Tuning a minibinder against a Sphingomonas DUF3617 domain-containing protein

The target sequence: MKKLLLLAPLALSACNSGPSVEATNASAKEVAEKVAASGAAPSLSPGRWEGTATITNMEIPGMPPEAAARMKGAMATGHSFANCLTPEQAKKPAADFFSGDNKDCRYDHFSMANGRLDAKMQCKSAGMTVDATMTGKFSSDNYQMTMTTKSAGAAGQPMTAHTMTLKMDARRTGECTGKETS

The 70-residue starting minibinder: GVRIRLRKGSNEMNFKLGPPPPDEPELRLAAFLSVTQFRVFFGVPSDEPIRITITEDGVERVMTSDDLKN

Structure prediction before any mutation:
């Protein structure tokens, strides 16, 4: 009497997501090295890139509200940029693009997969501890990124306490013209 | 206006603050906060200078991040 045990192979569901980077409580250098070694970094096409940078929120508790509103308005008037992304730069985007190997910074978490960035970090810069969050979506020909910084400010400088949100939108518009500012 | 560059080895920011600012401390604070955010976003170490260009009514003024340490 023979029991026929059909061992169906357990097909481990292959994760259908592409390359990814996940890190927790890691230095900026460790994250930069992981991103550089992975296939998860955004693959931006070389060429002319155009975009805007906008301050969408700026709160400075130590500044009178009218002065803060004027500064926010001046910084939010729209800041257009144009850059030439060379083939060489496109091959090395990760180490320089996402806080690189900045010794001043450490990530609480970093996630990059499927053209999406989600990160939270803390940096010590200019006598301040700065908390930053970054989110972004990337493709070969466009990206959108949002970064919010928050700090209790530098000692003795109450006007440096802030919350500030920067939004960047960019797209590839064609070949470099040679007149790009960087 | 504020000009932000994709990383190409440049540590440069540009501001346009509109009509003449009435108070240099407000200009210095705006530049200071923007430099701080730029350092975080582009991974510029805090010990590297950042060149800041401020354009006001067609007049260009250049300062560095070291000028903000008053």
């Amino acid at each position: 009497m023979k029991k026929l045990l059909l061992l169906a192979p357990l097909a481990l569901s292959a994760c259908n997501s592409g390359p990814s980077v996940e890190a927790t409580n890691a230095s900026a250098k460790e994250v930069a090295e992981k991103v550089a070694a992975s296939g998860a970094a955004p693959s931006l096409s070389p060429g002319r890139w155009e975009g805007t940078a906008t301050i969408t929120n700026m709160e400075i508790p130590g500044m009178p509200p009218e002065a803060a509103a004027r500064m926010k308005g001046a910084m939010a008037t729209g800041h257009s940029f144009a850059n030439c992304l060379t083939p060489e730069q496109a091959k090395k985007p990760a180490a320089d693009f996402f806080s690189g190997d900045n010794k001043d910074c450490r990530y609480d978490h970093f996630s990059m997969a499927n053209g999406r960035l989600d990160a939270k970090m803390q940096c010590k810069s200019a006598g301040m501890t700065v908390d930053a969050t970054m989110t972004g979506k990337f493709s070969s020909d466009n990206y959108q990124m949002t970064m919010t910084t928050k700090s209790a400010g530098a000692a003795g400088q109450p006007m440096t306490a802030h919350t500030m949100t920067l939004k960047m939108d960019a797209r590839r518009t064609g070949e470099c013209t040679g007149k790009e500012t960087s | 206006g504020v000009r932000i560059r994709l990383r190409k080895g440049s540590n440069e920011m540009n501001f346009k603050l509109g009509p003449p600012p009435p108070d240099e401390p407000e200009l210095r604070l705006a530049a200071f906060l923007s430099v701080t955010q730029f350092r975080v976003f582009f991974g510029v170490p805090s010990d590297e200078p950042i060149r800041i260009t401020i354009t006001e009514d067609g007049v260009e003024r250049v300062m560095t991040s070291d000028d903000l340490k008053n």

The site on this DUF3617 protein is a largely hydrophobic, methionine-rich set of strands bordered by helices and loops. The binder's first helix lies against it, with L33 on target I60, H162 and M164, and F41 on target M145, M147 and M168. Binder E26 forms a salt bridge with target R70.

Every structure and binding effect here is computed, not measured. Each candidate is built from and compared with the reference, the best design so far. Substitutions always name binder residues.

Q: How would you describe the impact of K16E on binding?

A: Strongly negative, by prediction. K16, on the binder's second strand, only grazes target T77 and H79, yet the charge reversal leaves no reliable bound structure. Such light contacts do not explain the loss.

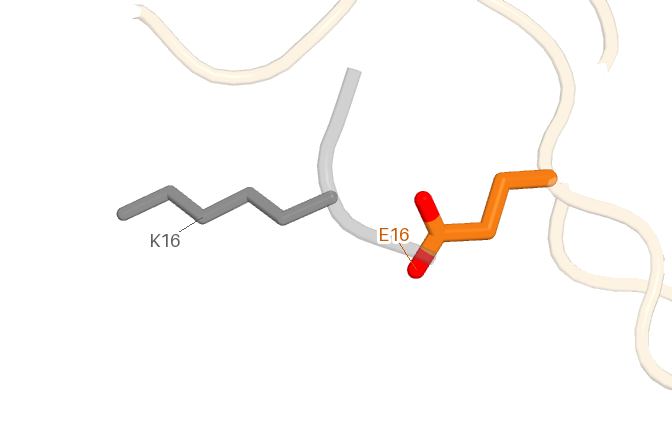
K16E overlaid on the reference pose, with the old side chain gray, the new one orange, and no target residue (otherwise blue) near enough to draw. Each close-up shows one of several predicted models, with close polar atoms joined by dashes; the text counts only contacts that most of the models share.

Q: Does the V40A candidate bind the target more tightly than the reference does?

A: Yes, far more tightly in the model. Helix residue V40 rests on target C123, whereas A40 meets target M147. The binder shifts, and its S10, E12 and N14 gain hydrogen bonds to the backbone of target C84, A82 and S80, respectively, while its Q37 loses one to target M164. The smaller side chain probably lets the binder settle where strands can pair. V40A is carried forward.

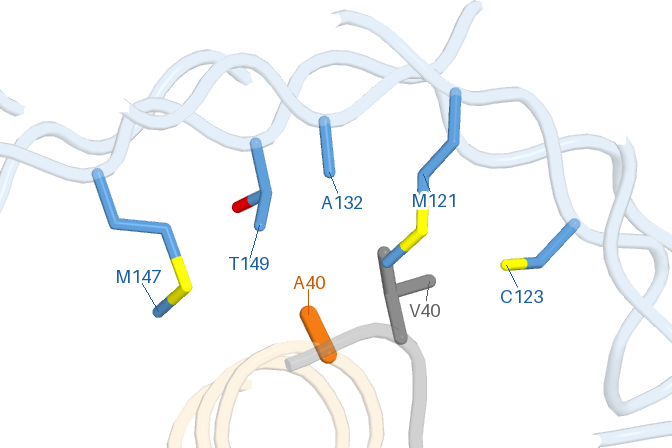
V40A amid target M121, C123, A132, M147 and T149.

Q: Can S10R+N14Y out-bind the reference?

A: No, it is predicted to fall far short. In a binder loop, R10 trades serine's hydrogen bond to target C84 for a salt bridge with target D96. Binder Y14 touches target H79 and F81, but the backbone bonds to target S80 and A82 disappear. The new contacts apparently cannot replace strand pairing.

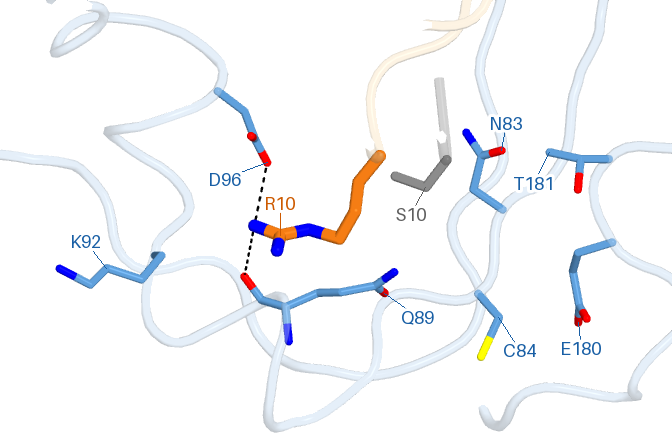
S10R with target C84, Q89, D96 and E180.

Q: Does E12M+L33P make this binder stickier to the target?

A: No, much less sticky, as computed. In the reference, E12 pairs with the backbone of target A82 and L33 lies against target I60 and H162; the candidate has no dependable placement. Proline may disrupt the helix, though neither substitution is tested alone.

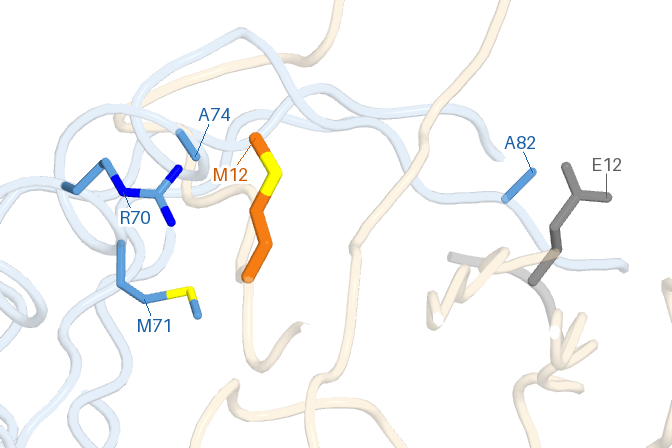
E12M overlaid on the reference pose, with target R70, M71, A74 and A82.

Q: What is the predicted binding consequence of S10N+M13F?

A: Decline. It is a steep one, with no convincing complex. Binder S10 fits against target C84 and E180, and binder M13 against target F81. Both replacements are larger and may crowd the paired strands.

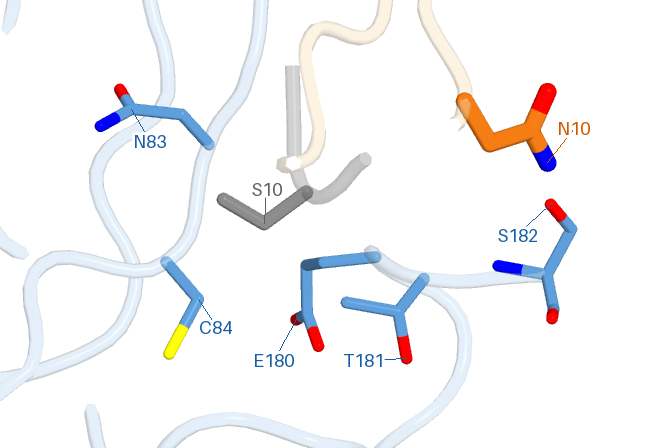
S10N overlaid on the reference pose, near target N83, C84 and E180.

Q: Does L33N+T36F strengthen or weaken the complex with the target?

A: It greatly weakens the modelled complex, leaving the binder's position uncertain. Asparagine puts a polar group where leucine meets target I60 and H162, and phenylalanine adds bulk where threonine meets target V130. Either could spoil the helix's fit.

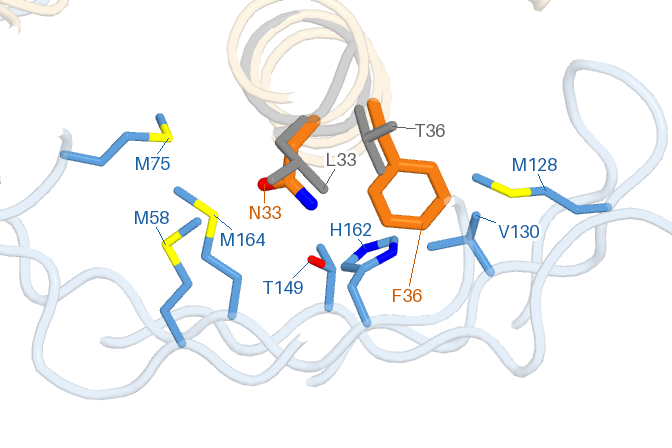
L33N+T36F overlaid on the reference pose, near target M58, M128, V130 and H162.

Q: How would you describe the impact of F41P on binding?

A: Very negative, the prediction says. The F41 ring nestles among target F81, Y143, M145, M147 and M168, and of these proline reaches only M147 and M168. Lost hydrophobic packing and strain in the helix are both plausible causes.

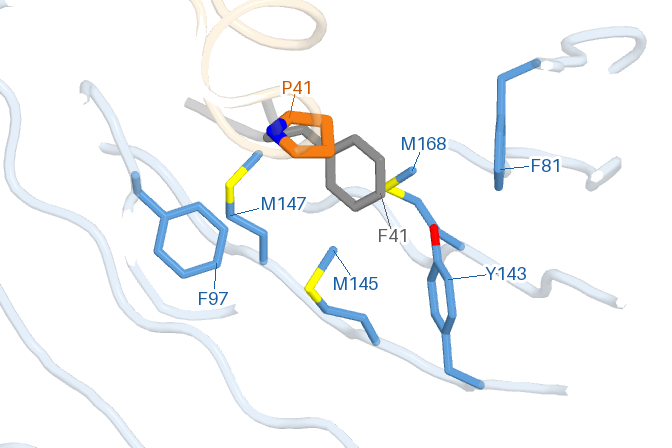
F41P among target F81, Y143, M145, M147 and M168.

Q: Does E12R+L33F bind the target more tightly than the reference does?

A: No, it is expected to bind far less tightly. The original residues contact target A82, I60 and H162, but no trustworthy structure shows what their replacements do. The reversed charge, the larger ring or both could be responsible.

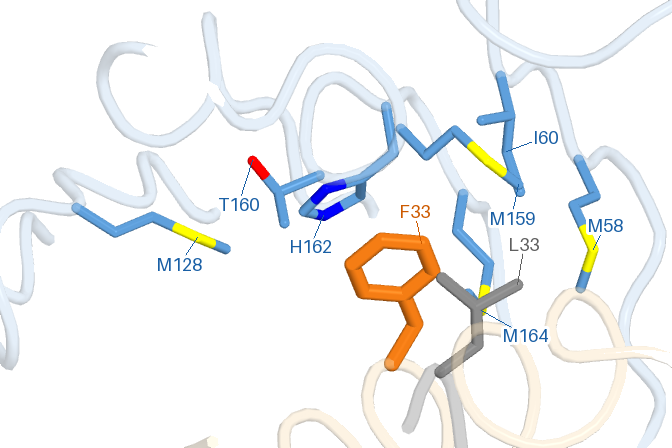
L33F with target M58, I60, M159 and H162.

Q: Can E12W out-bind the reference?

A: No, its computed binding falls far short, with no clear bound arrangement. Binder E12 bonds to target A82 through its backbone, which tryptophan could also do, so that contact does not explain the result. The side chain's size or charge may matter indirectly.

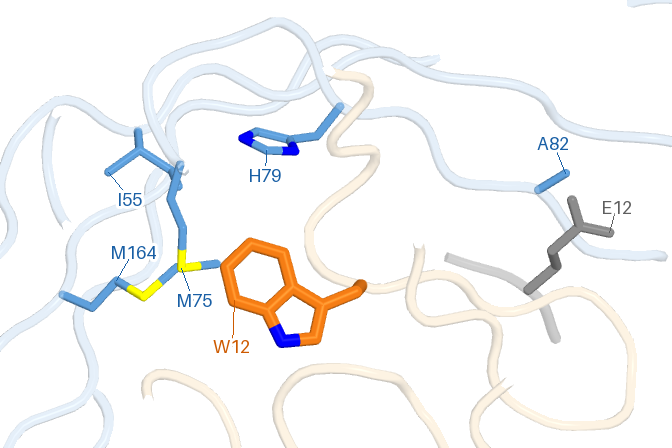
E12W overlaid on the reference pose, near target M75, H79 and A82.

Q: Does V44S make this binder stickier to the target?

A: No, far less sticky in the prediction, which cannot place it reliably. Loop residue V44 only brushes target N102, too little to account for this. Perhaps valine supports the binder's own shape.

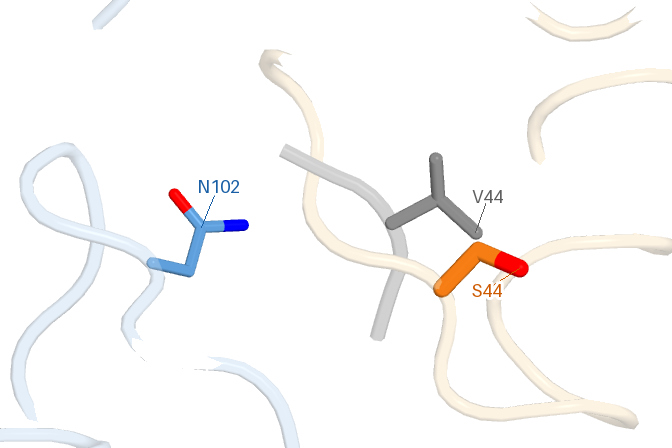
V44S beside target N102.

Q: What verdict describes the expected binding consequence of E12A+D47G?

A: Decline. The drop is large, and no credible complex emerges. Glycine removes the charge behind binder D47's salt bridge with target K103, and alanine alters the strand residue paired with target A82. Their effects cannot be separated.

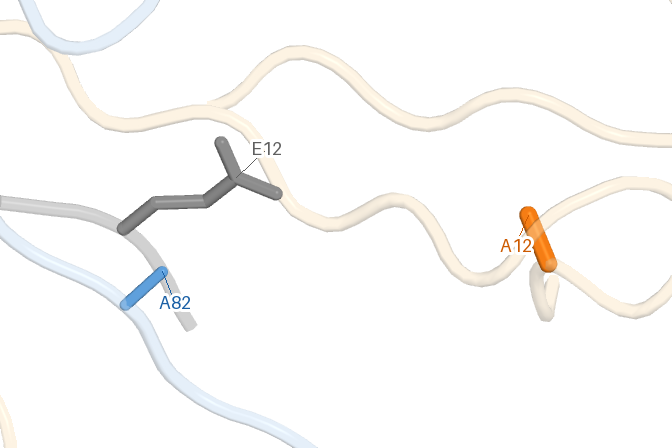
E12A overlaid on the reference pose, beside target A82.

Q: Does F42N strengthen or weaken the complex?

A: It is predicted to weaken it severely. Helix residue F42 leans on target N83, while asparagine merely skims target D96. The small polar group seems unable to cover the surface that the ring does.

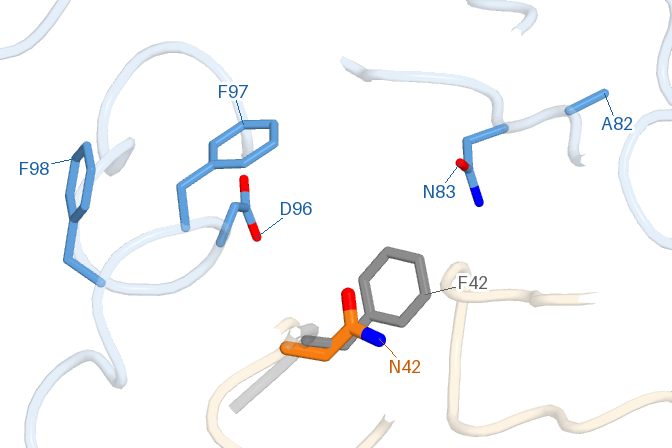
F42N with target N83, D96, F97 and F98.

Q: How would you describe the impact of F41L on binding?

A: Negative in the model, though less so than F41P. Leucine keeps the contacts with target M145, M147 and M168 but misses target F81 and Y143. This suggests that hydrophobicity does part of the job, and that a ring reaching the aromatic neighbours does more.

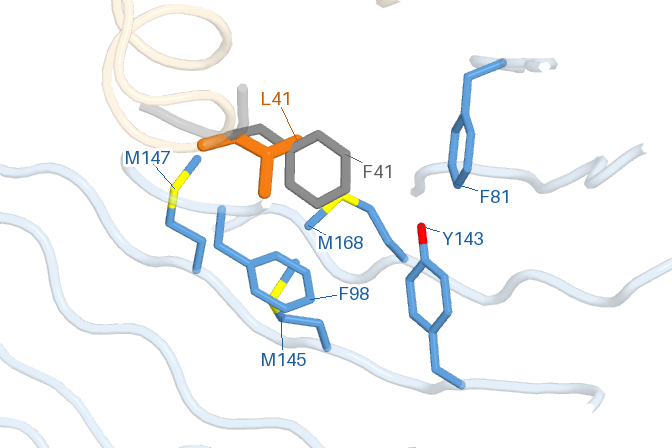
F41L among target F81, Y143, M145, M147 and M168.

Q: Does F15N+G18H bind more tightly than the reference does?

A: No, far less tightly, by computation. Binder F15 sits on target M75 and H79, and binder G18 shares a backbone hydrogen bond with target A74. Neither replacement holds a lasting contact, and the binder shifts, losing its bonds to target C84 and A82. This stretch probably helps anchor the strand.

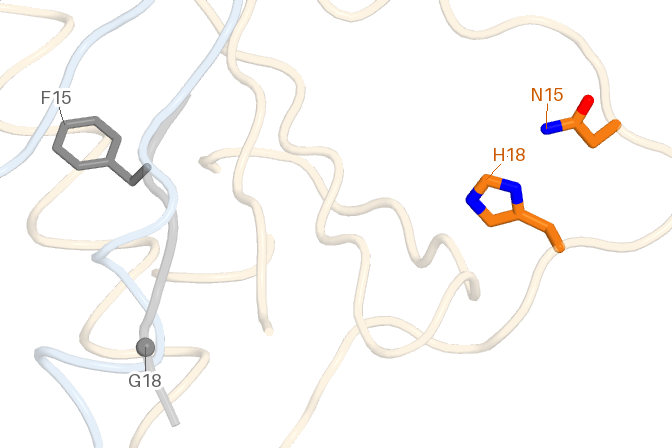
F15N+G18H with the old binder overlaid on the new pose and no target residue near enough to draw.

Q: Can K16E+L33Y out-bind the reference?

A: Yes, the prediction says it can. Y33 keeps leucine's contacts with target I60 and H162, adds target M58, M71 and T160, and hydrogen-bonds to the backbone of target M159. E16 loses lysine's contact with target G78, but its backbone bonds to target T77 as well as H79. Tyrosine's ring and hydroxyl appear to suit a hydrophobic pocket with an available backbone partner. Still, K16E alone is tested only before V40A shifts the binder, so neither substitution can take sole credit. Both are carried forward.

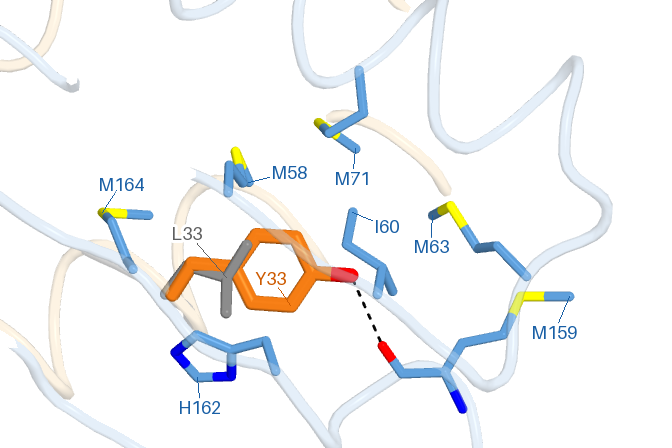
L33Y with target M58, I60, M71, M159 and H162.

Q: Does S10I+M13L make this binder stickier to the target?

A: No, it is modelled as much less sticky. Binder I10 meets target Q89 in place of C84 and E180, and binder L13 gives up target F81 for a faint touch on M168. Backbone pairing with target A82 and S80 also vanishes, suggesting that one or both original side chains keep the strands aligned.

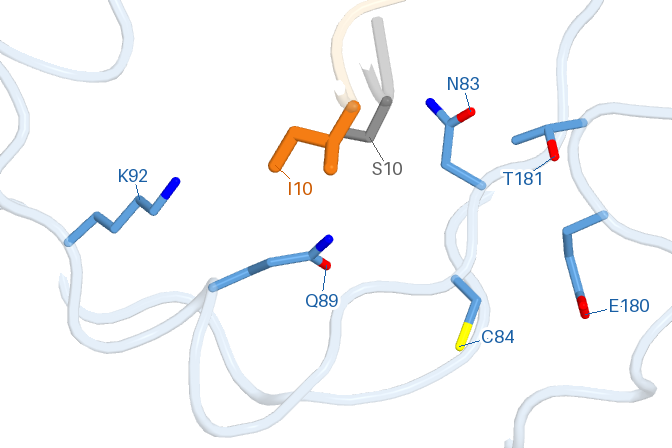
S10I with target N83, C84, Q89 and E180.

The best design overall is K16E+L33Y+V40A, which has a confidently modelled interface and is predicted to bind far better than the start: GVRIRLRKGSNEMNFELGPPPPDEPELRLAAFYSVTQFRAFFGVPSDEPIRITITEDGVERVMTSDDLKN

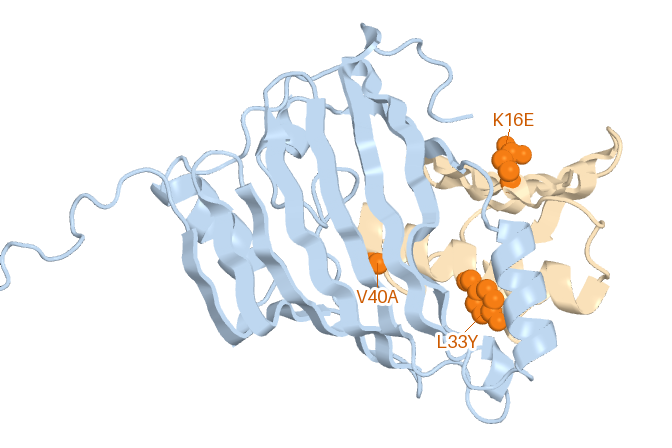
The whole final complex, target pale blue and binder pale orange, with the K16E, L33Y and V40A side chains as orange spheres.

For this target, the predictions favor a binder that combines a close-fitting helix with a paired strand. On the helix, they prefer alanine to valine at 40, phenylalanine at 41 for the target's methionine and aromatic cluster, and phenylalanine at 42 against target N83. Tyrosine at 33, favored together with glutamate at 16, offers both packing and a hydrogen bond.

In and around the strand, they favor keeping binder S10, E12, M13, N14, F15 and G18, which mix hydrogen bonds to the target's backbone with packing on target M75 and F81. Binder V44 is worth retaining despite its slight contact, as perhaps is D47 for its salt bridge. The predictions discourage prolines in the helix, small polar replacements for hydrophobic residues, bulkier residues at 10 (tested only in pairs), and new side-chain contacts that come at the cost of strand pairing.